Target, a DUF1579 domain-containing protein from Emticicia: MAQKHPGTFFLDIVERFFFNKIMENLDAKRTQLEKFVGKWTTVGQILPTSNKAGADIRGHESYEWLEGEYFLLHNSEIEMGDHHQRTLEVFSFEAQENHFMTQFYDNTGNSGQFQVTLMDDLWIFRGETLLFKGGFSENDTVFAGVWEQLNQEKVWAPYMHIKLVKEV

Starting nanobody: EVQLVESGGGLVQPGGSLTLSCAASGFTSRILGTAWYRQAPGKKRELVAFIVNDGTTGYMDSVKGRFTISRDNAKNSVYLQMNSLRAEDTAVYYCAAVVPPNLYISWGQGTLVTVSS

Computed backbone of the complex, before any changes:
């Protein structure tokens, strides 16, 4: 039988610590994701390879909380050379190891997940064949990093640089 | 949403040991922390031990050094190792998961532990 949290007034000290620790952890996770909230201008580059020219990336991102602040909604619209990409991504709290998880869907019919870890201000998004590493700077008004892709030789190689600049 | 199933209860002599298991299913990614509670006849339900999803643990004073809570994330399971059991440990033990919204508690059905000669 599910029961609403009874409040700390009638709990012993150990039980109060349990619920307080849970609330502190939830608030800390919300604070970490809050840095994304807002609208951003995207600039970036797809790196050239021996077989392909690079391309410029430009566009916009928005992040907003779904009511209740358990899910952060990310909408992306970018141009990569001649290619237009729309992506919907949902961030959720991961129960294990205090990480986040994302689920994304794009206008080419692709979907997937990233496991998101924050280590010493480094944000890491890890998928099956894609890896992002980056972070915030300029009083949290810039978010920038590098996407790597697992190639056919099973080696991680950088392929895209991304910079988000917060809009006013 | 989240379903919890306890197992491992039974009859044991004073000084004996038992391991309780709590298997979670459903939307387990929403669990923020897990605890064992117990309720003896005529007494209020009391927290015995807890584990928060960040690995933080805690215990009521009367069980410190005798009981150990642990978690196996791959099995979505939480365990309570109970050693040096005493008659006053006799109770129905409940697994509880704290979930959103409003940090309410999802309860298992309970497993009876009887410590008696």
């Amino acid at each position: 039988m599910a029961q609403k949290h009874p409040g700390t007034f009638f709990l012993d000290i150990v039980e109060r610590f349990f619920f307080n620790k849970i609330m502190e952890n939830l608030d800390a996770k919300r604070t970490q994701l809050e840095k994304f909230v807002g609208k951003w201008t995207t600039v970036g580059q797809i790196l050239p390879t021996s077989n392909k020219a690079g391309a410029d990336i430009r566009g916009h991102e928005s992040y907003e909380w779904l009511e209740g602040e358990y899910f952060l909604l990310h909408n992306s619209e970018i141009e990569m050379g001649d290619h237009h990409q729309r992506t919907l991504e949902v961030f959720s709290f991961e129960a294990q190891e205090n990480h986040f998880m994302t689920q994304f869907y794009d206008n080419t019919g692709n979907s997937g997940q990233f496991q998101v870890t924050l280590m010493d201000d480094l944000w890491i998004f890890r998928g099956e064949t894609l890896l992002f590493k980056g972070g915030f700077s300029e009083n949290d008004t810039v978010f920038a990093g590098v996407w790597e892709q697992l190639n056919q030789e099973k080696v991680w190689a950088p392929y895209m640089h991304i910079k988000l600049v917060k809009e006013v | 949403e989240v379903q919890l199933v306890e197992s491992g209860g039974g009859l044991v002599q004073p000084g004996g040991s038992l391991t309780l298991s709590c298997a979670a299913s459903g939307f387990t990614s929403r669990i923020l922390g897990t605890a064992w509670y117990r309720q003896a006849p005529g007494k209020k339900r009391e927290l015995v031990a807890f584990i928060v999803n960040d690995g933080t643990t805690g215990y009521m004073d009367s069980v410190k050094g005798r009981f150990t809570i642990s978690r196996d994330n791959a099995k979505n399971s939480v365990y309570l190792q109970m050693n040096s059991l005493r008659a006053e440990d006799t109770a129905v033990y409940y697994c509880a998961a704290v979930v959103p919204p409003n940090l309410y508690i999802s309860w298992g059905q309970g497993t009876l532990v009887t410590v008696s000669s």

The site centres on the target's helical stretch from V14 to K29, where hydrophobic F18, F19 and I22 sit beside polar E15, K21 and N25. Target Y70 and the F93–E97 segment lie nearby. Numbering is sequential along each chain, and residues are the binder's unless assigned to the target.

None of these binders has been made or tested; all structures and outcomes are computed. Each candidate is compared with the working design, the best so far.

What's the verdict on S29N with V52I?

Result: Neutral. Predicted binding is essentially unchanged. In CDR2, isoleucine covers target F18, K21 and I22 just as valine does, while CDR1 position 29 still only grazes the target. D54 loses its salt bridge to target K21. Neither swap is kept.

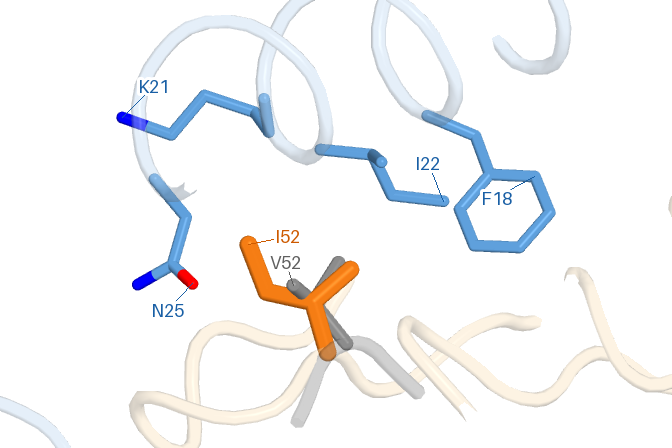
V52I beside target F18, K21, I22 and N25, with the old side chain gray, the new orange and the target's residues blue. The close-ups each come from a single predicted structure, whose polar contacts are dashed; the text goes by what most predictions agree on, which may be fewer bonds.

Would T28I, T56S and V98A tighten or loosen the grip?

Result: Neither, the prediction suggests, and the working design stays. In CDR3, the smaller A98 retains target F18 but gives up F19 and I22. S56 only brushes target K21, and position 28 still has no stable partner. The contacts don't explain why these losses are tolerated.

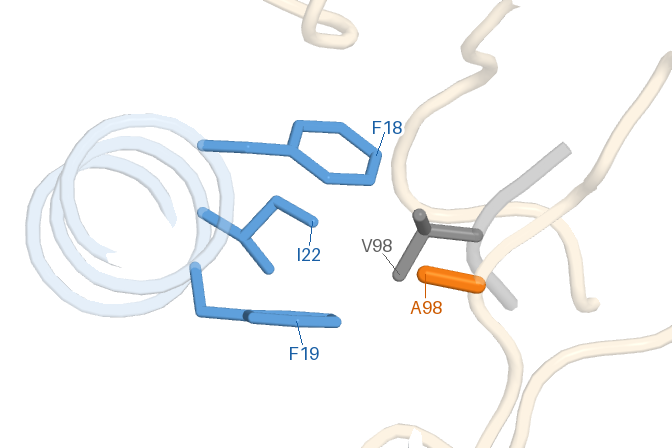
V98A beside target F18, F19 and I22.

Should we expect G33V, F50I and V52W to leave binding intact, or change it?

Result: Change it, much for the worse in prediction, with no reliable binding pose. In the working design, F50 lies against target V14, F17 and F18, while G33 and V52 also face target F18. Reshaping all three may spoil the fit around that ring.

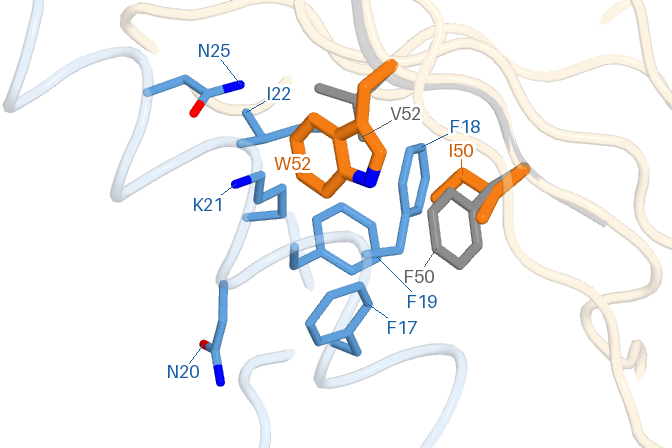
V52W and F50I laid onto the earlier pose, beside target F17–I22 and N25.

With R30Y, L32I and D54N, does the binder hold on any differently?

Result: Yes, its predicted hold weakens. Y30 gains target S92 and I32 adds target L26. However, neutral N54 lacks aspartate's salt bridge to target K21 and hydrogen bond to target N25, and L103 leaves target M23. The V98A candidate loses both D54 bonds without harm, so the cause is unclear.

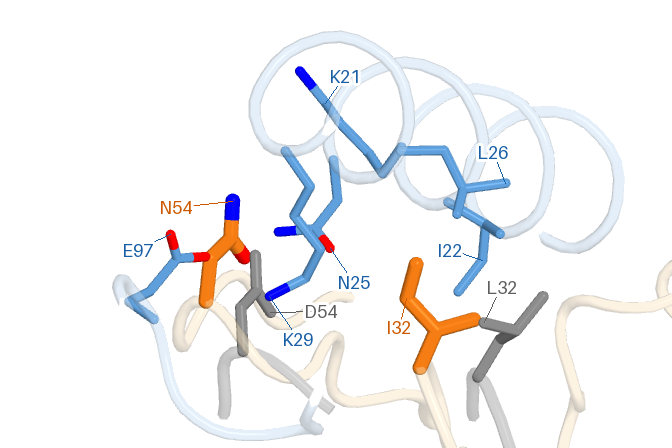
D54N and L32I near target K21, I22, N25 and L26.

How does the R30W, F50I, D54Q candidate stack up against the working design?

Result: Far behind on predicted binding, with no dependable placement. It removes both the aromatic ring against the target helix and the charge facing target K21. F50I now appears in two failures, making it a suspect, though never an isolated one.

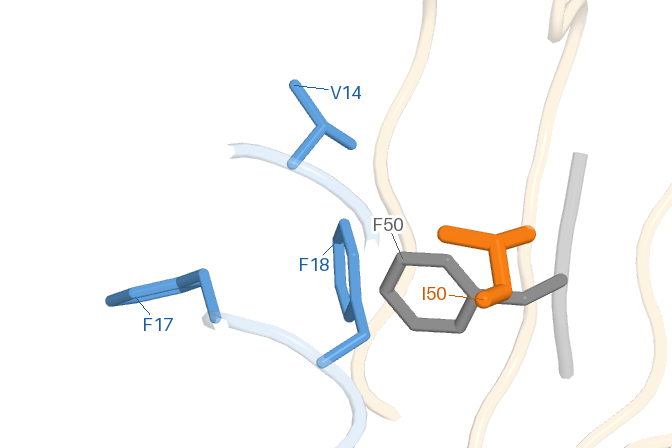
F50I beside target V14, F17 and F18.

What's the verdict on A35M with D54Q?

Result: Very unfavourable, with much weaker predicted binding and no trustworthy pose. Little A35 in CDR1 sits directly against target F18, so methionine may not fit. D54Q also removes a salt bridge and could share the blame.

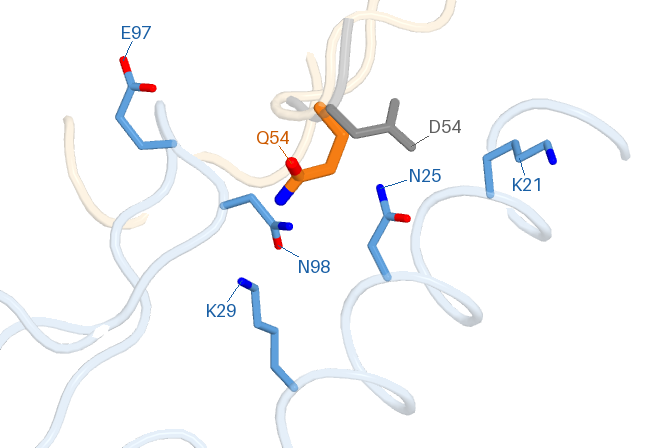
D54Q near target K21, N25, K29 and E97.

Would G33F, D54Y and P101I tighten or loosen the grip?

Result: Loosen it greatly, by prediction, leaving the pose uncertain. Beforehand, G33 skims target F18 and I22, D54 pairs with target K21, and P101 brushes target Y70. Two new aromatic rings plausibly crowd the helix.

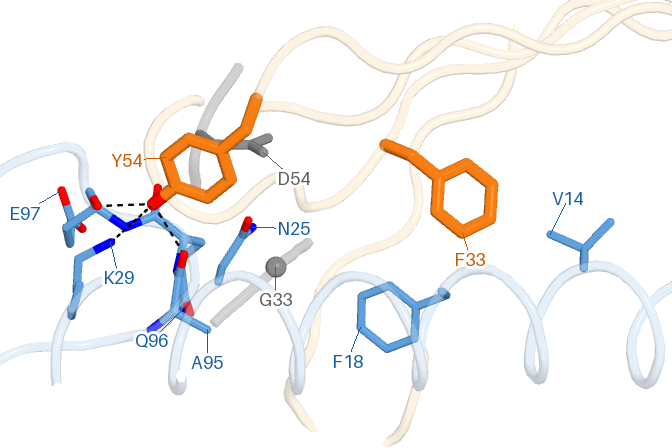
D54Y and G33F near target F18, N25, K29 and A95–E97.

Should we expect R30G, N53R and I105L to leave binding intact?

Result: No, expect a change for the worse. R53 still rests on target A95 but loses asparagine's hydrogen bond to its backbone, a possible cause. G30 gives up a faint touch on target F71, while L105 preserves the contact with target F19.

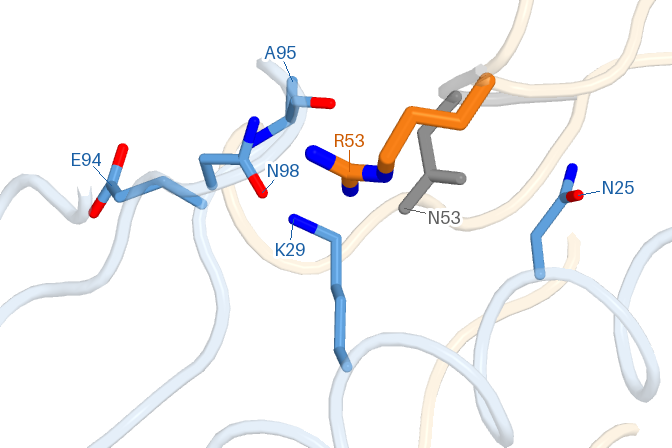
N53R near target N25, K29, E94 and A95.

With T34M and T56D, does the binder hold on any differently?

Result: Not really; the computed hold is as before, so neither is adopted here. Position 34 grazes target F18 either way. D56 turns threonine's contact with target K21 into a salt bridge, while D54 loses its bonds to target K21 and N25. One aspartate seems to stand in for the other.

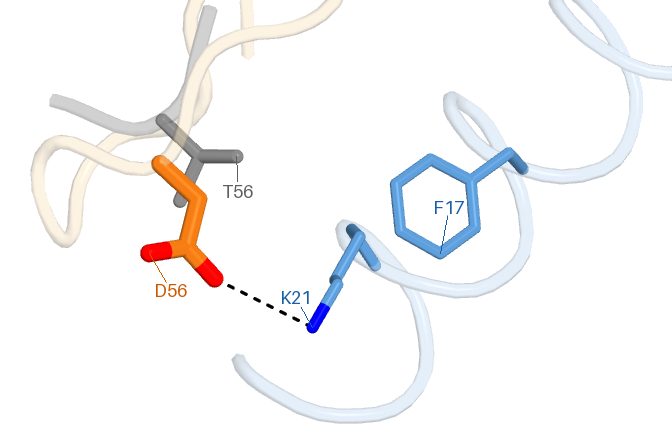
T56D beside target F17 and K21.

How does the A35Y, P100Q, Y104D candidate stack up?

Result: Far behind in predicted binding, with no convincing pose. The original side chains meet target F18 (A35), target Y70 (P100) and target Q3 and K4 (Y104). A second failure with a bulky residue at 35 suggests there is little room there.

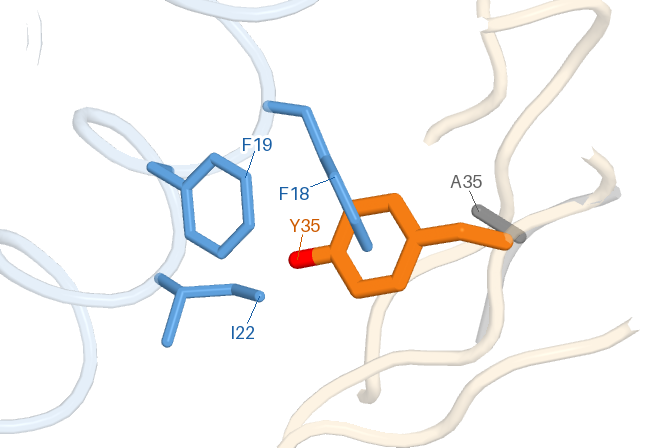
A35Y laid onto the earlier pose, beside target F18, F19 and I22.

What's the verdict on G33D, V98K and N102G?

Result: Strongly unfavourable for predicted binding, and the binder cannot be placed reliably. N102 only skims target H5 and Y70 beforehand, but G33 and V98 face the target's oily F18 and I22. Burying charges there, away from water, is probably costly.

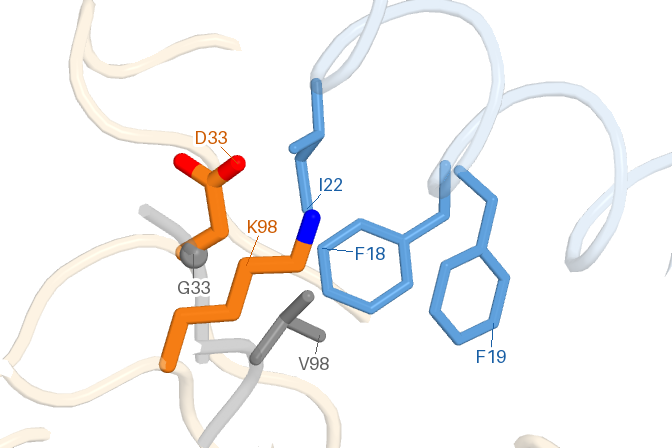
V98K and G33D laid onto the earlier pose, beside target F18, F19 and I22.

Would T28Y, S29M and Y59F tighten or loosen the grip?

Result: Likely neither, as modelled. Y28 now brushes target A95, and position 29 goes from a light touch to a backbone-to-backbone hydrogen bond with it. F59, like tyrosine, hardly reaches target V14. The starting sequence remains the working design.

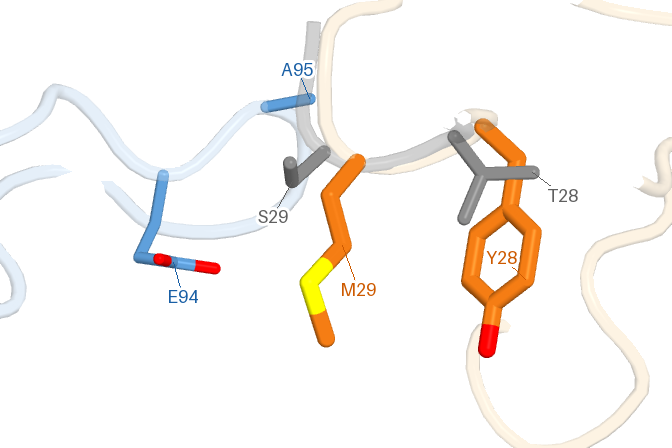
S29M and T28Y beside target E94 and A95.

Should we expect L32W and N53S to leave binding intact?

Result: No, expect a change for the better, and both swaps are kept. In CDR1, L32 rests only on target I22, whereas W32 also reaches target N25, L26, K29, F93 and A95. Its broad ring appears to bridge the helix and the neighbouring segment. S53 retains the hydrogen bond to target A95's backbone and adds target Q96, so either swap may contribute.

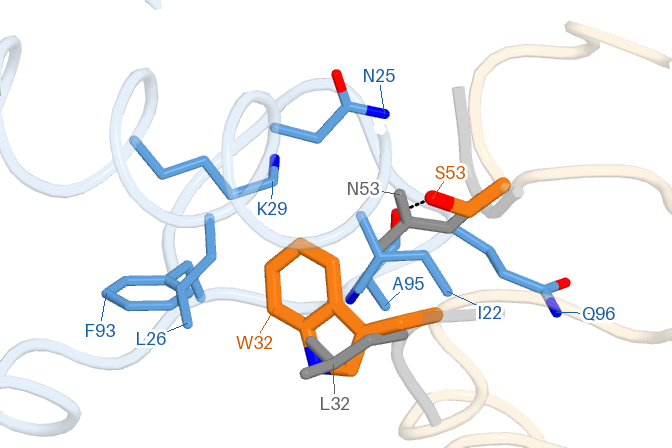
L32W and N53S among target I22, N25, L26, K29, F93, A95 and Q96.

With V98L and I105M, does the binder hold on any differently?

Result: Yes, it is predicted to hold less well than the new working design. L98 still meets target F18, F19 and I22. M105 keeps target F19 but loses target H5. The longer side chains may fit less neatly, though the contacts reveal little.

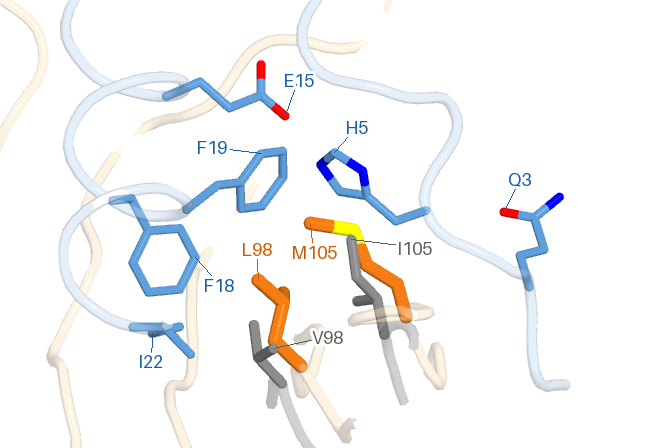
V98L and I105M near target H5, F18, F19 and I22.

How does the T28Y, R30Q, Y104R candidate stack up?

Result: Ahead on predicted binding, so it becomes the working design. Where R30 merely grazes target A95, Q30 hydrogen-bonds to target F93's backbone, a plausible source of the gain. Position 28 still brushes target Q96, and R104 loses tyrosine's faint touch on target H5.

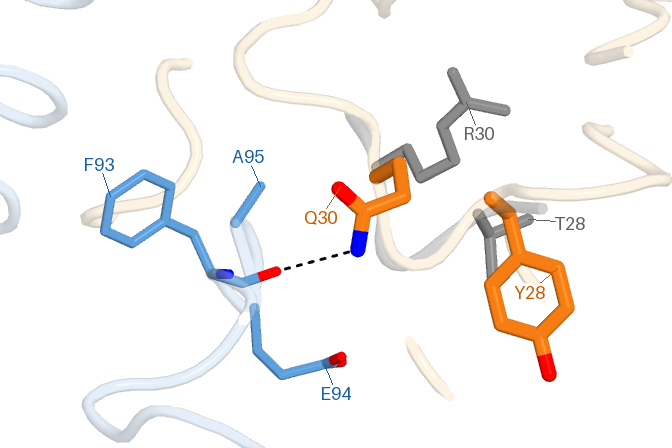
R30Q and T28Y beside target F93, E94 and A95.

What's the verdict on T34M, P100G and N102P?

Result: Favourable: predicted binding improves, and all three are kept. M34 still only grazes target F18, position 100 remains without a stable partner, and P102 loses a light touch on target Y70. The benefit may be indirect, since moving a proline can reshape CDR3. P101 now settles against target Y70, and Q30 shifts from target F93 to E94 and A95, although S29 and I31 lose backbone hydrogen bonds.

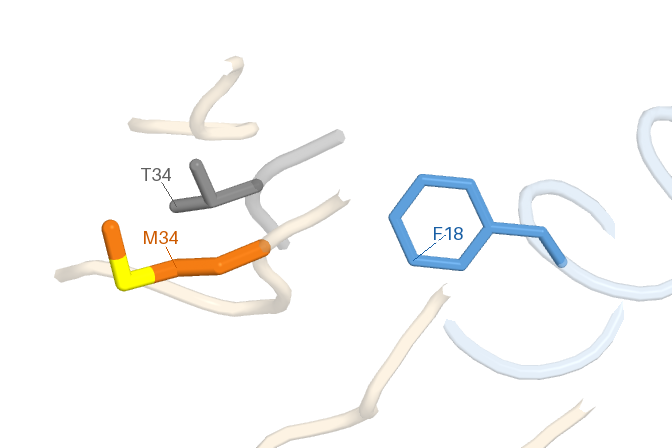
T34M beside target F18.

The best design carries T28Y, R30Q, L32W, T34M, N53S, P100G, N102P and Y104R, and is predicted to bind far better than the start: EVQLVESGGGLVQPGGSLTLSCAASGFYSQIWGMAWYRQAPGKKRELVAFIVSDGTTGYMDSVKGRFTISRDNAKNSVYLQMNSLRAEDTAVYYCAAVVGPPLRISWGQGTLVTVSS

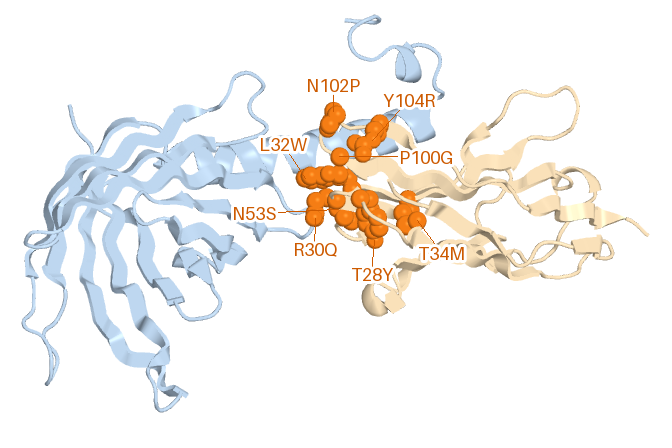
The final complex, target pale blue and binder pale orange, with changed side chains as orange spheres.

The predictions favor a close hydrophobic fit around target F18, F19 and I22: small G33 and A35, aromatic F50, and branched V52, V98 and I105. They also favor a broad aromatic at 32, reaching from the helix to target F93–A95, and uncharged polar residues at 30 and 53 that hydrogen-bond to that segment's backbone. Framework Y37 bonds to target E15, P101 meets target Y70, and an aspartate at 54 or 56 can pair with target K21, though that bridge seems dispensable.

They argue against bulk at 33 or 35, charge at 33 or 98, losing the ring at 50, and lengthening 98 and 105 together. Because every candidate combines swaps, these preferences remain inferences.